The target is a ubiquitin-like protease family profile domain-containing protein from Phaseoleae.

Target sequence: MRFYYFVRLLFGNDLLSTTVLQVLNLYLHHLCIERRNATIYGFLDPVIIQSVGNKSEEVQKYLIEMFEKVGKEVYLAPYLHKGHWQLLVIVPDRSLVVLLCSLHKKANTLSIKNILEASLEAHSRLQGVPSVFRKNMQIITPNCRRQLSRYECGYYVLKHIHTIICTNITESWNKIFNDSSPMEDTDIEDIRRN

Starting minibinder sequence: GEAQREFRRQVQILLNSFNRRLAVLSKMDKTSDEYKFIVDVMMPVLLQFDDYINEAARTDSRARKERILAKMRAIHDAAARKLDGLIEALRAQ

Co-folded model of the target and the binder:
């Protein structure tokens, strides 16, 4: 099974989107078990967290439940906004959101920002962090690879997920994601092989 | 046209059928091999559905759309049986 089939389907017929995302989540669970890092990474359902069709209270409740009941160190969330896929990486214990966007959009354009802030503050409070030590949510936007056309964003999201899982990235996001050059054909072939 | 809207409606019924099964499976404890089994069942289905939906969109023929849908139903029924088998096995644990 090659990871790139999800790229083809992610930008295929929109009729398939829900089913593709359900199967992608199952594949990511399998990948983490095989790489023995299933205790590190959690996966958020991108259909639930997208802004279209969901009330902000329902999204916040979902995020809090994932942070408290599933309890992973790092959450990976493909996120769709205005036809553009990007990757949210959420580190709840650090109140940190990493936005990996191949169009290099600023953090202040992130439509889920207020929901993330509320959810991460609730997490900190529920973990018993005294108010004086609670950190405001920080969003960083590493200088990651920049796509040349708007039809490539799915490749970038899946490449980022593959890199994070396969190299066990949990910190140093700006240092690791610091090459803004476009993906080369060899990078795309690596997705197809893996 | 009306034929294309009906075709898409019928495909959505098949997809909803998969969505319900996958939602049930998502809540069950699974081994790595069981996750892989579901992916191995569903990936060929999704790839074939993508191709068939595109093929149906390229024709105005109601008869050809109906033949495509019949193939998709057969694919659906075979895959659904495999998923139902796994659901039944997991519930028996």
């Amino acid at each position: 099974m090659r990871f790139y089939y999800f790229v083809r389907l992610l930008f295929g017929n929109d009729l398939l989107s829900t089913t593709v995302l359900q199967v992608l989540n199952l594949y990511l669970h399998h990948l983490c078990i095989e790489r023995r890092n299933a205790t590190i990474y959690g996966f958020l359902d991108p259909v639930i967290i997208q802004s279209v069709g969901n009330k902000s209270e329902e999204v916040q409740k979902y995020l809090i439940e994932m942070f408290e009941k599933v309890g992973k160190e790092v959450y990976l969330a493909p996120y769709l906004h205005k036809g553009h896929w990007q990757l949210l990486v959420i580190v709840p214990d650090r109140s940190l959101v990493v936005l990996l966007c191949s169009l290099h959009k600023k953090a202040n354009t992130l439509s889920i920002k207020n929901i993330l802030e509320a959810s991460l503050e609730a997490h900190s409070r529920l973990q018993g962090v005294p108010s004086v030590f609670r950190k405001n949510m920080q969003i960083i936007t590493p200088n990651c690879r920049r796509q040349l056309s708007r039809y490539e964003c799915g490749y970038y999201v899946l490449k980022h997920i593959h890199t994070i899982i396969c190299t066990n990235i949990t910190e140093s996001w700006n240092k690791i994601f610091n090459d803004s050059s476009p993906m080369e054909d060899t990078d795309i072939e690596d997705i197809r092989r893996n | 046209g009306e034929a294309q809207r009906e075709f898409r409606r019928q495909v959505q019924i098949l997809l909803n059928s998969f969505n319900r099964r996958l939602a049930v499976l998502s809540k069950m404890d699974k081994t790595s091999d069981e996750y892989k089994f579901i992916v191995d069942v569903m990936m060929p289905v999704l790839l074939q559905f993508d191709d068939y939906i595109n093929e149906a969109a390229r024709t105005d023929s109601r008869a050809r759309k109906e033949r495509i849908l019949a193939k998709m139903r057969a694919i659906h029924d075979a895959a659904a049986r495999k998923l139902d088998g796994l659901i039944e096995a997991l519930r028996a644990q």

All structures and outcomes below were computed, and none was tested experimentally.

## Candidate 1: V39I and L47F

According to the prediction, V39I with L47F bound about as well as the starting design, which remained the incumbent. In binder helix 2, V39 had touched target M1, V23, L26 and Y27, whereas isoleucine kept only Y27. F47 retained leucine's contacts with target Y5 and L9 but not R8. Both sites stayed hydrophobic, perhaps explaining the tolerance.

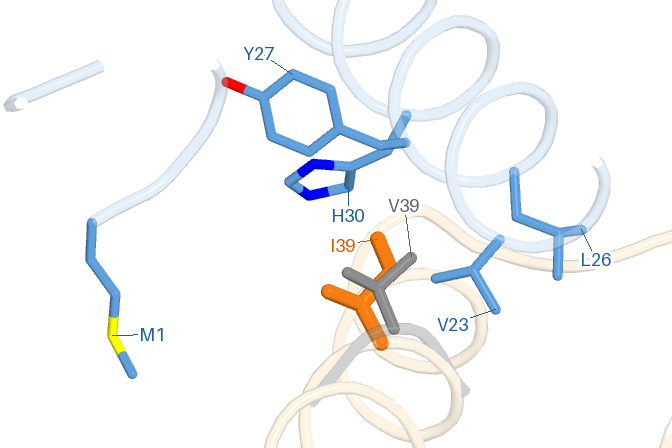
V39I near target M1, V23, L26 and Y27, with the old side chain gray, the new orange and target residues blue. Here and below, any dashes link polar atoms that lie close in one sampled model; some don't hold up in repeat predictions, and the text doesn't count them.

## Candidate 2: L22D and F49Y

The L22D, F49Y variant was expected to lose much of its affinity. Binder L22, in helix 1, had rested against target Q22, and F49, in helix 2, against target L16. The variant could not be placed reliably, so its contacts were unknown. Burying a carboxylate or hydroxyl may have been costly.

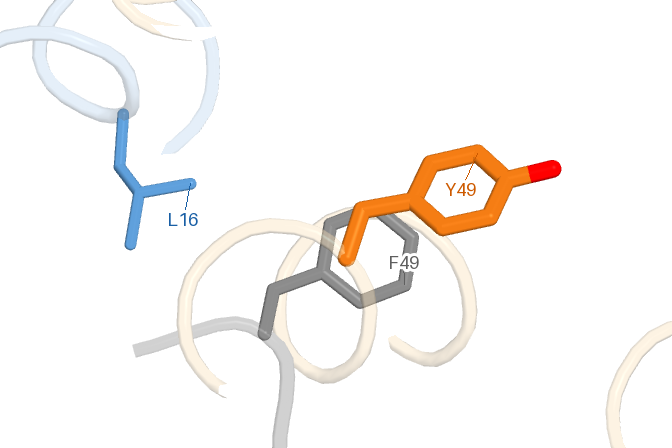
F49Y beside target L16, with the variant laid onto the earlier pose.

## Candidate 3: Q4L and I87A

Q4L with I87A likely made the modelled binder neither tighter nor looser. Neither position, in helices 1 and 3 respectively, touched the target consistently before or after, which fitted the outcome.

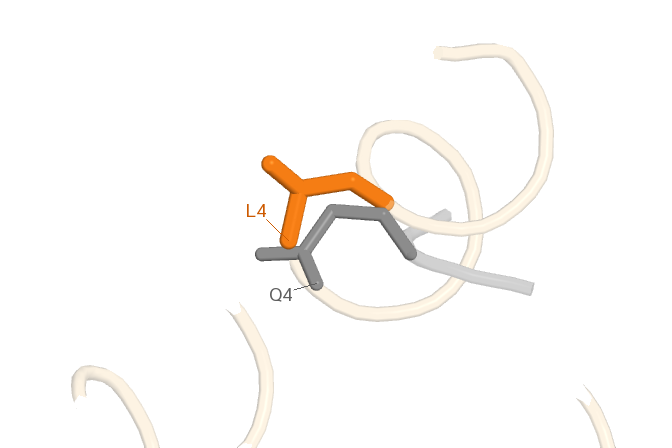
Q4L, with no target residue close enough to draw.

## Candidate 4: L22M and Y35A

With L22M and Y35A in place, predicted binding was essentially unchanged. Methionine, flexible and nonpolar, kept target Q22 and also reached V23. In helix 2, Y35 had covered target L26, H29, H30 and I33, while alanine only grazed L26 and H29. Either the ring contributed little or methionine compensated.

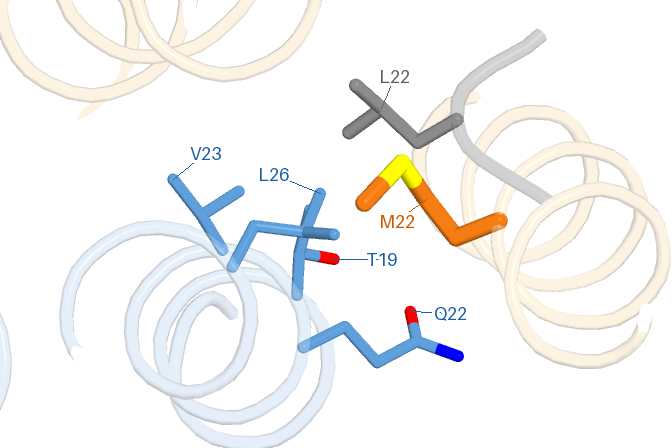
L22M among target T19, Q22, V23 and L26.

## Candidate 5: L47E and D51M

All told, L47E with D51M was computed to bind no differently. E47 gave up leucine's packing against target Y5, R8 and L9 but formed a salt bridge to R8, while M51 lost aspartate's bridge to that arginine. The charge pair had effectively moved one helical turn.

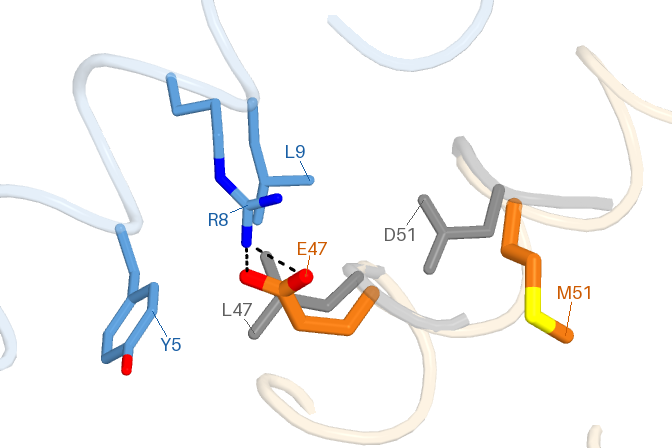
L47E and D51M near target Y5, R8 and L9.

## Candidate 6: L47G and N54D

The prediction put L47G with N54D level with the incumbent. Glycine hardly reached target Y5 and L9, and binder D51 lost its salt bridge to target R8. D54 preserved asparagine's hydrogen bond to target N13. A large side chain at 47 appeared dispensable here.

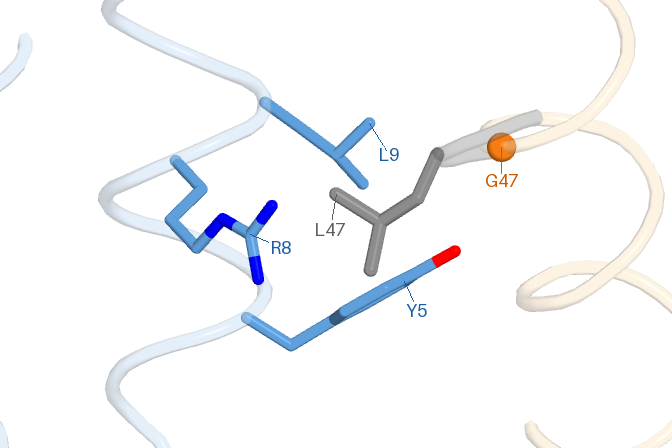
L47G facing target Y5, R8 and L9.

## Candidate 7: N19G and L46I

The N19G, L46I variant was expected to keep the incumbent's affinity. In helix 1, glycine lost asparagine's hydrogen bond to target T19 and its packing against Q22, but kept a backbone hydrogen bond to Q22. In helix 2, isoleucine matched leucine's contacts with target L9, T19, V20 and V23, plausibly because both suit this largely nonpolar patch.

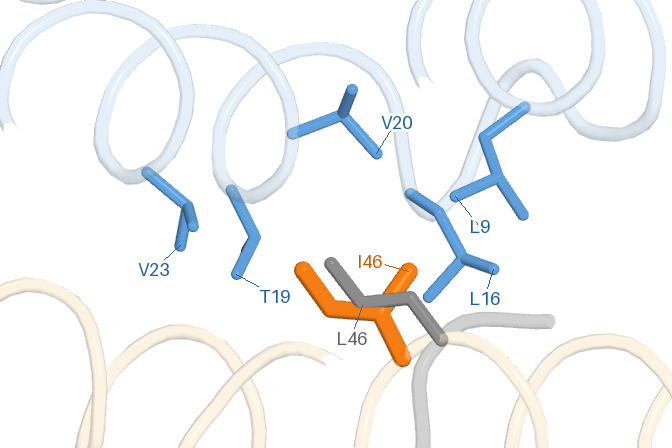
L46I among target L9, L16, T19, V20 and V23.

## Candidate 8: L22K and M42K

L22K with M42K likely made a far looser binder, by the prediction. Binder L22 and M42 had lain against target Q22 and V23 respectively, and no dependable pose emerged with the lysines. Charges that must shed water to enter the interface were a possible cause, though neither substitution was isolated.

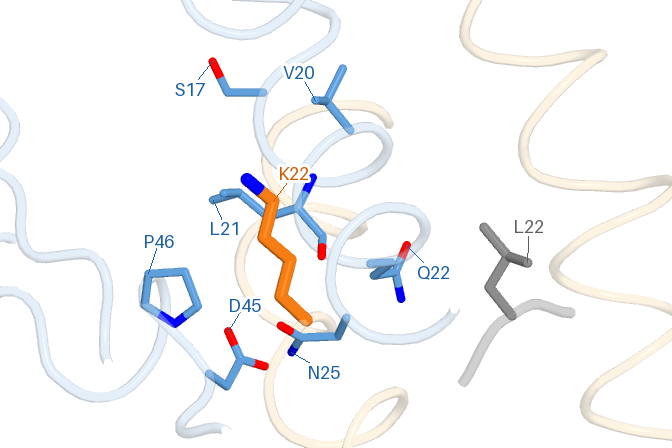
L22K near target Q22, N25 and D45, with the variant laid onto the earlier pose.

## Candidate 9: Q12E and L15A

With Q12E and L15A, modelled binding stayed about the same. Binder Q12 had touched target L15, and binder L15 had touched target L15 and L16. Both replacements made only glancing contact, suggesting that this stretch of helix 1 could spare some packing.

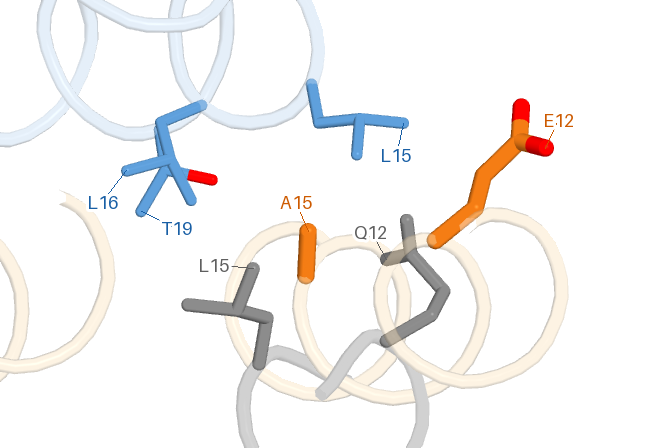
L15A and Q12E near target L15, L16 and T19.

## Candidate 10: D40W and L47F

On balance, D40W with L47F was predicted to bind more strongly, and it became the incumbent. In helix 2, D40 had just brushed target M1, and tryptophan found no lasting partner. F47 lay against target Y5 and L9. Elsewhere, binder K27 gained target I48 and binder K36 formed a salt bridge to target E34, while binder S32 lost several contacts.

L47F had made no difference alongside V39I, which hinted at a role for W40, but the local contacts did not explain the gain.

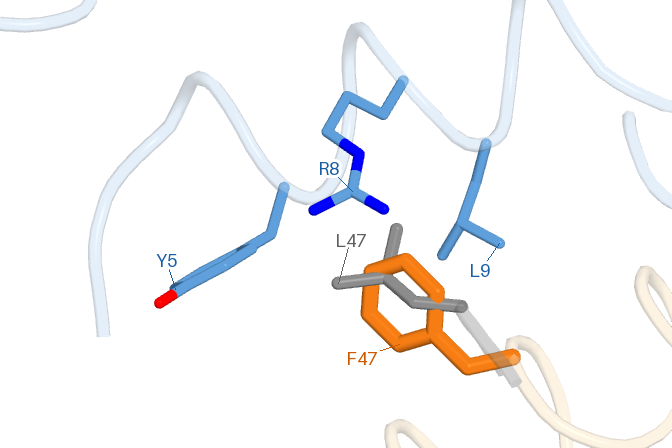
L47F beside target Y5, R8 and L9.

## Candidate 11: Y35R and D50E

According to the prediction, Y35R with D50E bound better than the incumbent, and both substitutions were carried forward. Arginine, whose long stem can pack like a hydrophobic residue, kept target L26 and H29 but gave up H30, I33 and tyrosine's hydrogen bond to H29. E50 exchanged aspartate's hydrogen bonds to target N13 for packing against L9.

Binder V39 gained target L26, and the K36 salt bridge disappeared. Better nonpolar packing may have outweighed the lost polar contacts, but neither substitution could be credited alone.

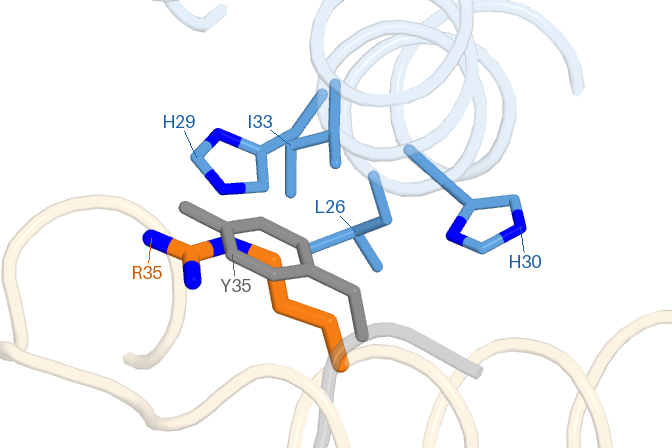
Y35R near target L26, H29, H30 and I33.

## Candidate 12: L22A and R35I

The L22A, R35I variant was expected to lose considerable affinity. Alanine still touched target Q22, and isoleucine kept target L26 and H29 while adding H30. However, binder A23 and K27 lost target I48, and binder S26 lost target D45. Shortening residue 22 may have unsettled this end of helix 1, although R35I could have contributed.

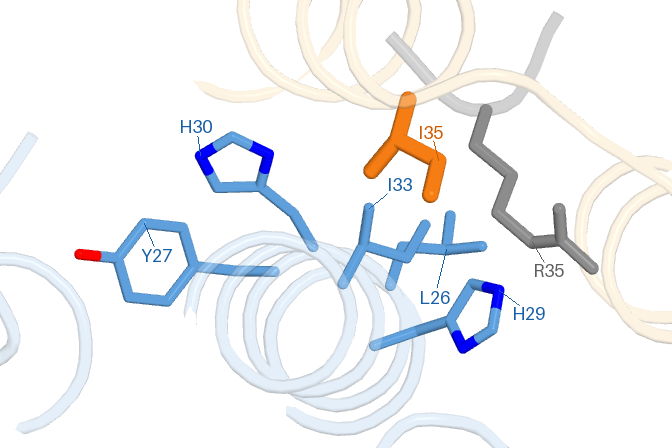
R35I near target L26, H29 and H30.

## Candidate 13: L46Q and E50N

L46Q with E50N likely left predicted affinity where it was. Glutamine kept leucine's contacts with target L9 and V20, added V23 and hydrogen-bonded to the T19 backbone, which perhaps offset burying its amide. N50 traded target L9 for L16 and a hydrogen bond to N13, so glutamate seemed replaceable.

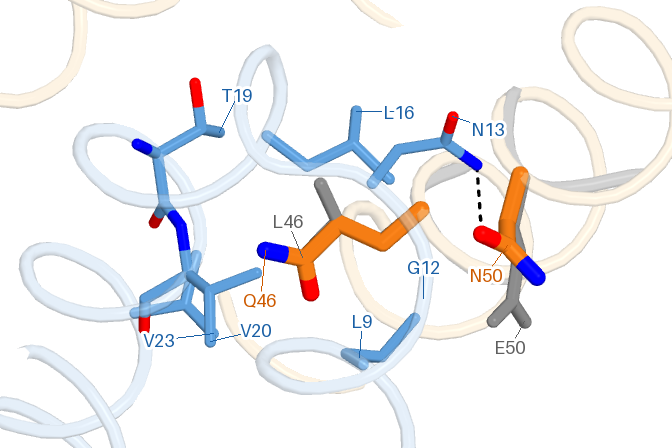
L46Q and E50N near target L9, N13, L16, T19, V20 and V23.

## Candidate 14: V11M and N54Q

With V11M and N54Q, the binder was modelled as binding much the same. Methionine only skimmed target L15, where valine had packed. Glutamine lost asparagine's faint contact with target G12 and N13. Both positions appeared peripheral.

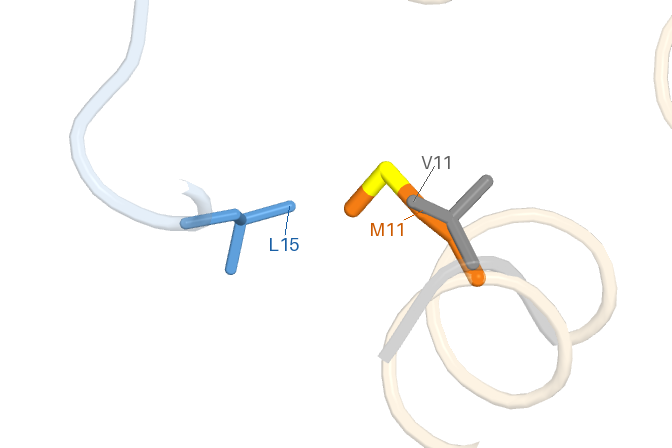
V11M beside target L15.

## Candidate 15: V11I and K30I

Overall, V11I with K30I was computed to bind far more weakly. I11 made less contact with target L15 than valine had, but so had M11, without penalty. Binder residue 30, in a loop, grazed target L26 both before and after. The contacts did not explain the drop, though isoleucine may have suited the loop poorly.

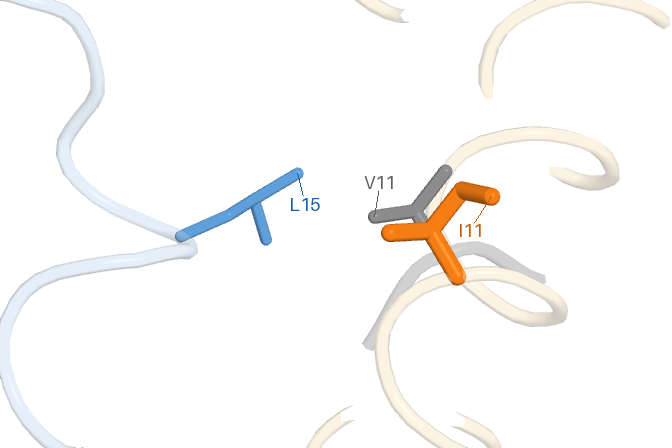
V11I beside target L15.

## Candidate 16: N19S and L46R

The prediction had N19S with L46R binding far worse, with no trustworthy pose. Binder N19 had hydrogen-bonded to target T19 and Q22, and L46 had sat against target L9, T19 and V20. Since glycine at 19 had been tolerated earlier, the likelier cause was a bulky, charged arginine in a patch that had accepted isoleucine and neutral glutamine.

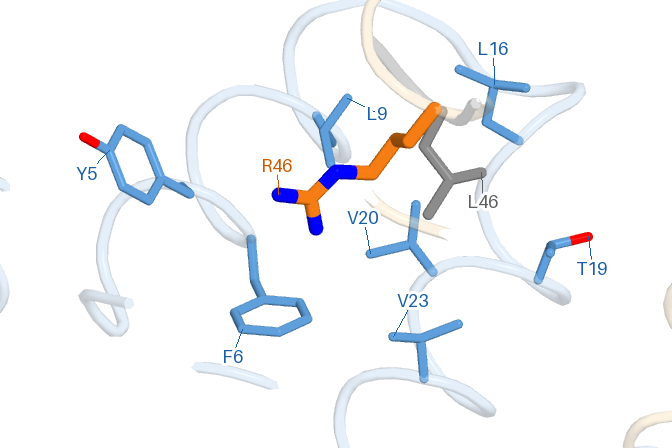
L46R near target L9, T19, V20 and V23, with the variant laid onto the earlier pose.

## Candidate 17: V11S and L46P

The V11S, L46P variant was expected to lose affinity heavily. Serine scarcely reached target L15, and proline swapped leucine's packing for marginal contact with target L9, L16 and V20. The binder shifted, and its M43, F49 and I53 lost target L9, L16 and N13 respectively. Proline, which cannot donate a backbone hydrogen bond, probably distorted helix 2.

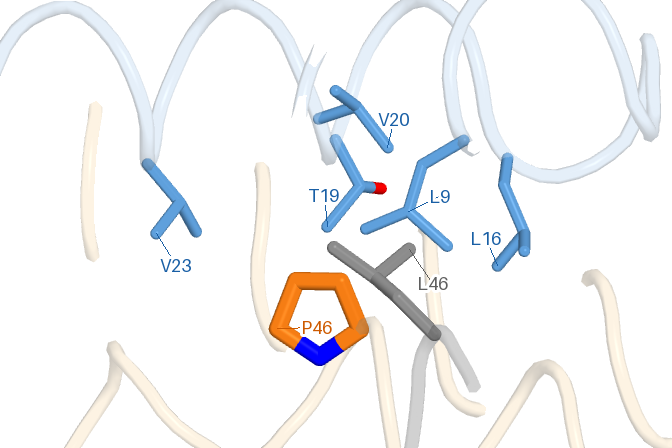
L46P near target L9, L16 and V20.

## Candidate 18: R8Q and L22Y

R8Q with L22Y likely made the modelled binder much looser. Glutamine lost binder R8's salt bridge to target D14 and most of its contact with target L15. Tyrosine kept target Q22, added L26 and D45, and hydrogen-bonded to N25, yet binder A23 lost target I48 and binder S26 lost D45. The missing charge pair, crowding by the ring, or both could have been responsible.

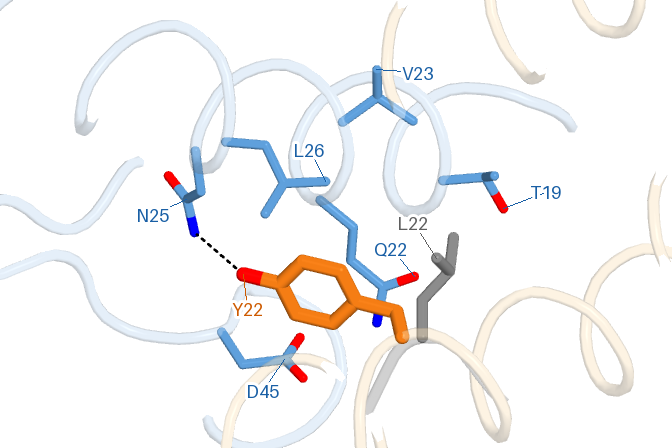
L22Y among target Q22, N25, L26 and D45.

## What the target wants

The best design was candidate 11, carrying Y35R, D40W, L47F and D50E, and it was predicted to bind far better than the start.

Final sequence: GEAQREFRRQVQILLNSFNRRLAVLSKMDKTSDERKFIVWVMMPVLFQFEDYINEAARTDSRARKERILAKMRAIHDAAARKLDGLIEALRAQ

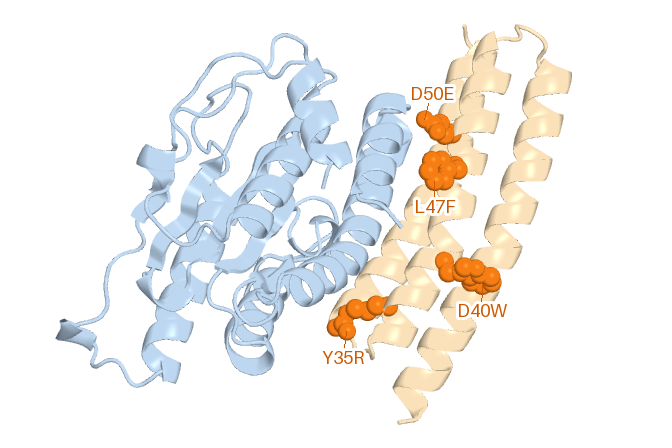
The final complex, with the target pale blue, the binder pale orange and side chains differing from the start as orange spheres.

The predictions favored a largely nonpolar helix 2 face, with binder V39, M42, M43, L46, F47 and F49 covering target M1, F6, L9, L16, V20 and V23. Position 46 accepted leucine, isoleucine or glutamine, and position 22 a medium-sized nonpolar residue, leucine or methionine. The favored design also paired binder R8 with target D14, hydrogen-bonded N19 to target T19 and Q22, laid R35 against target L26 and H29, and set A23, S26 and K27 against target D45, V47 and I48. Binder positions 12, 15, 19, 47, 50 and 54 tolerated change.

The predictions argued against charge at 22, 42 or 46, proline at 46, alanine or tyrosine at 22, and losing binder R8. Variants carrying F49Y, R35I or K30I also fared badly. Every substitution came paired with another, so each of these preferences remained an inference.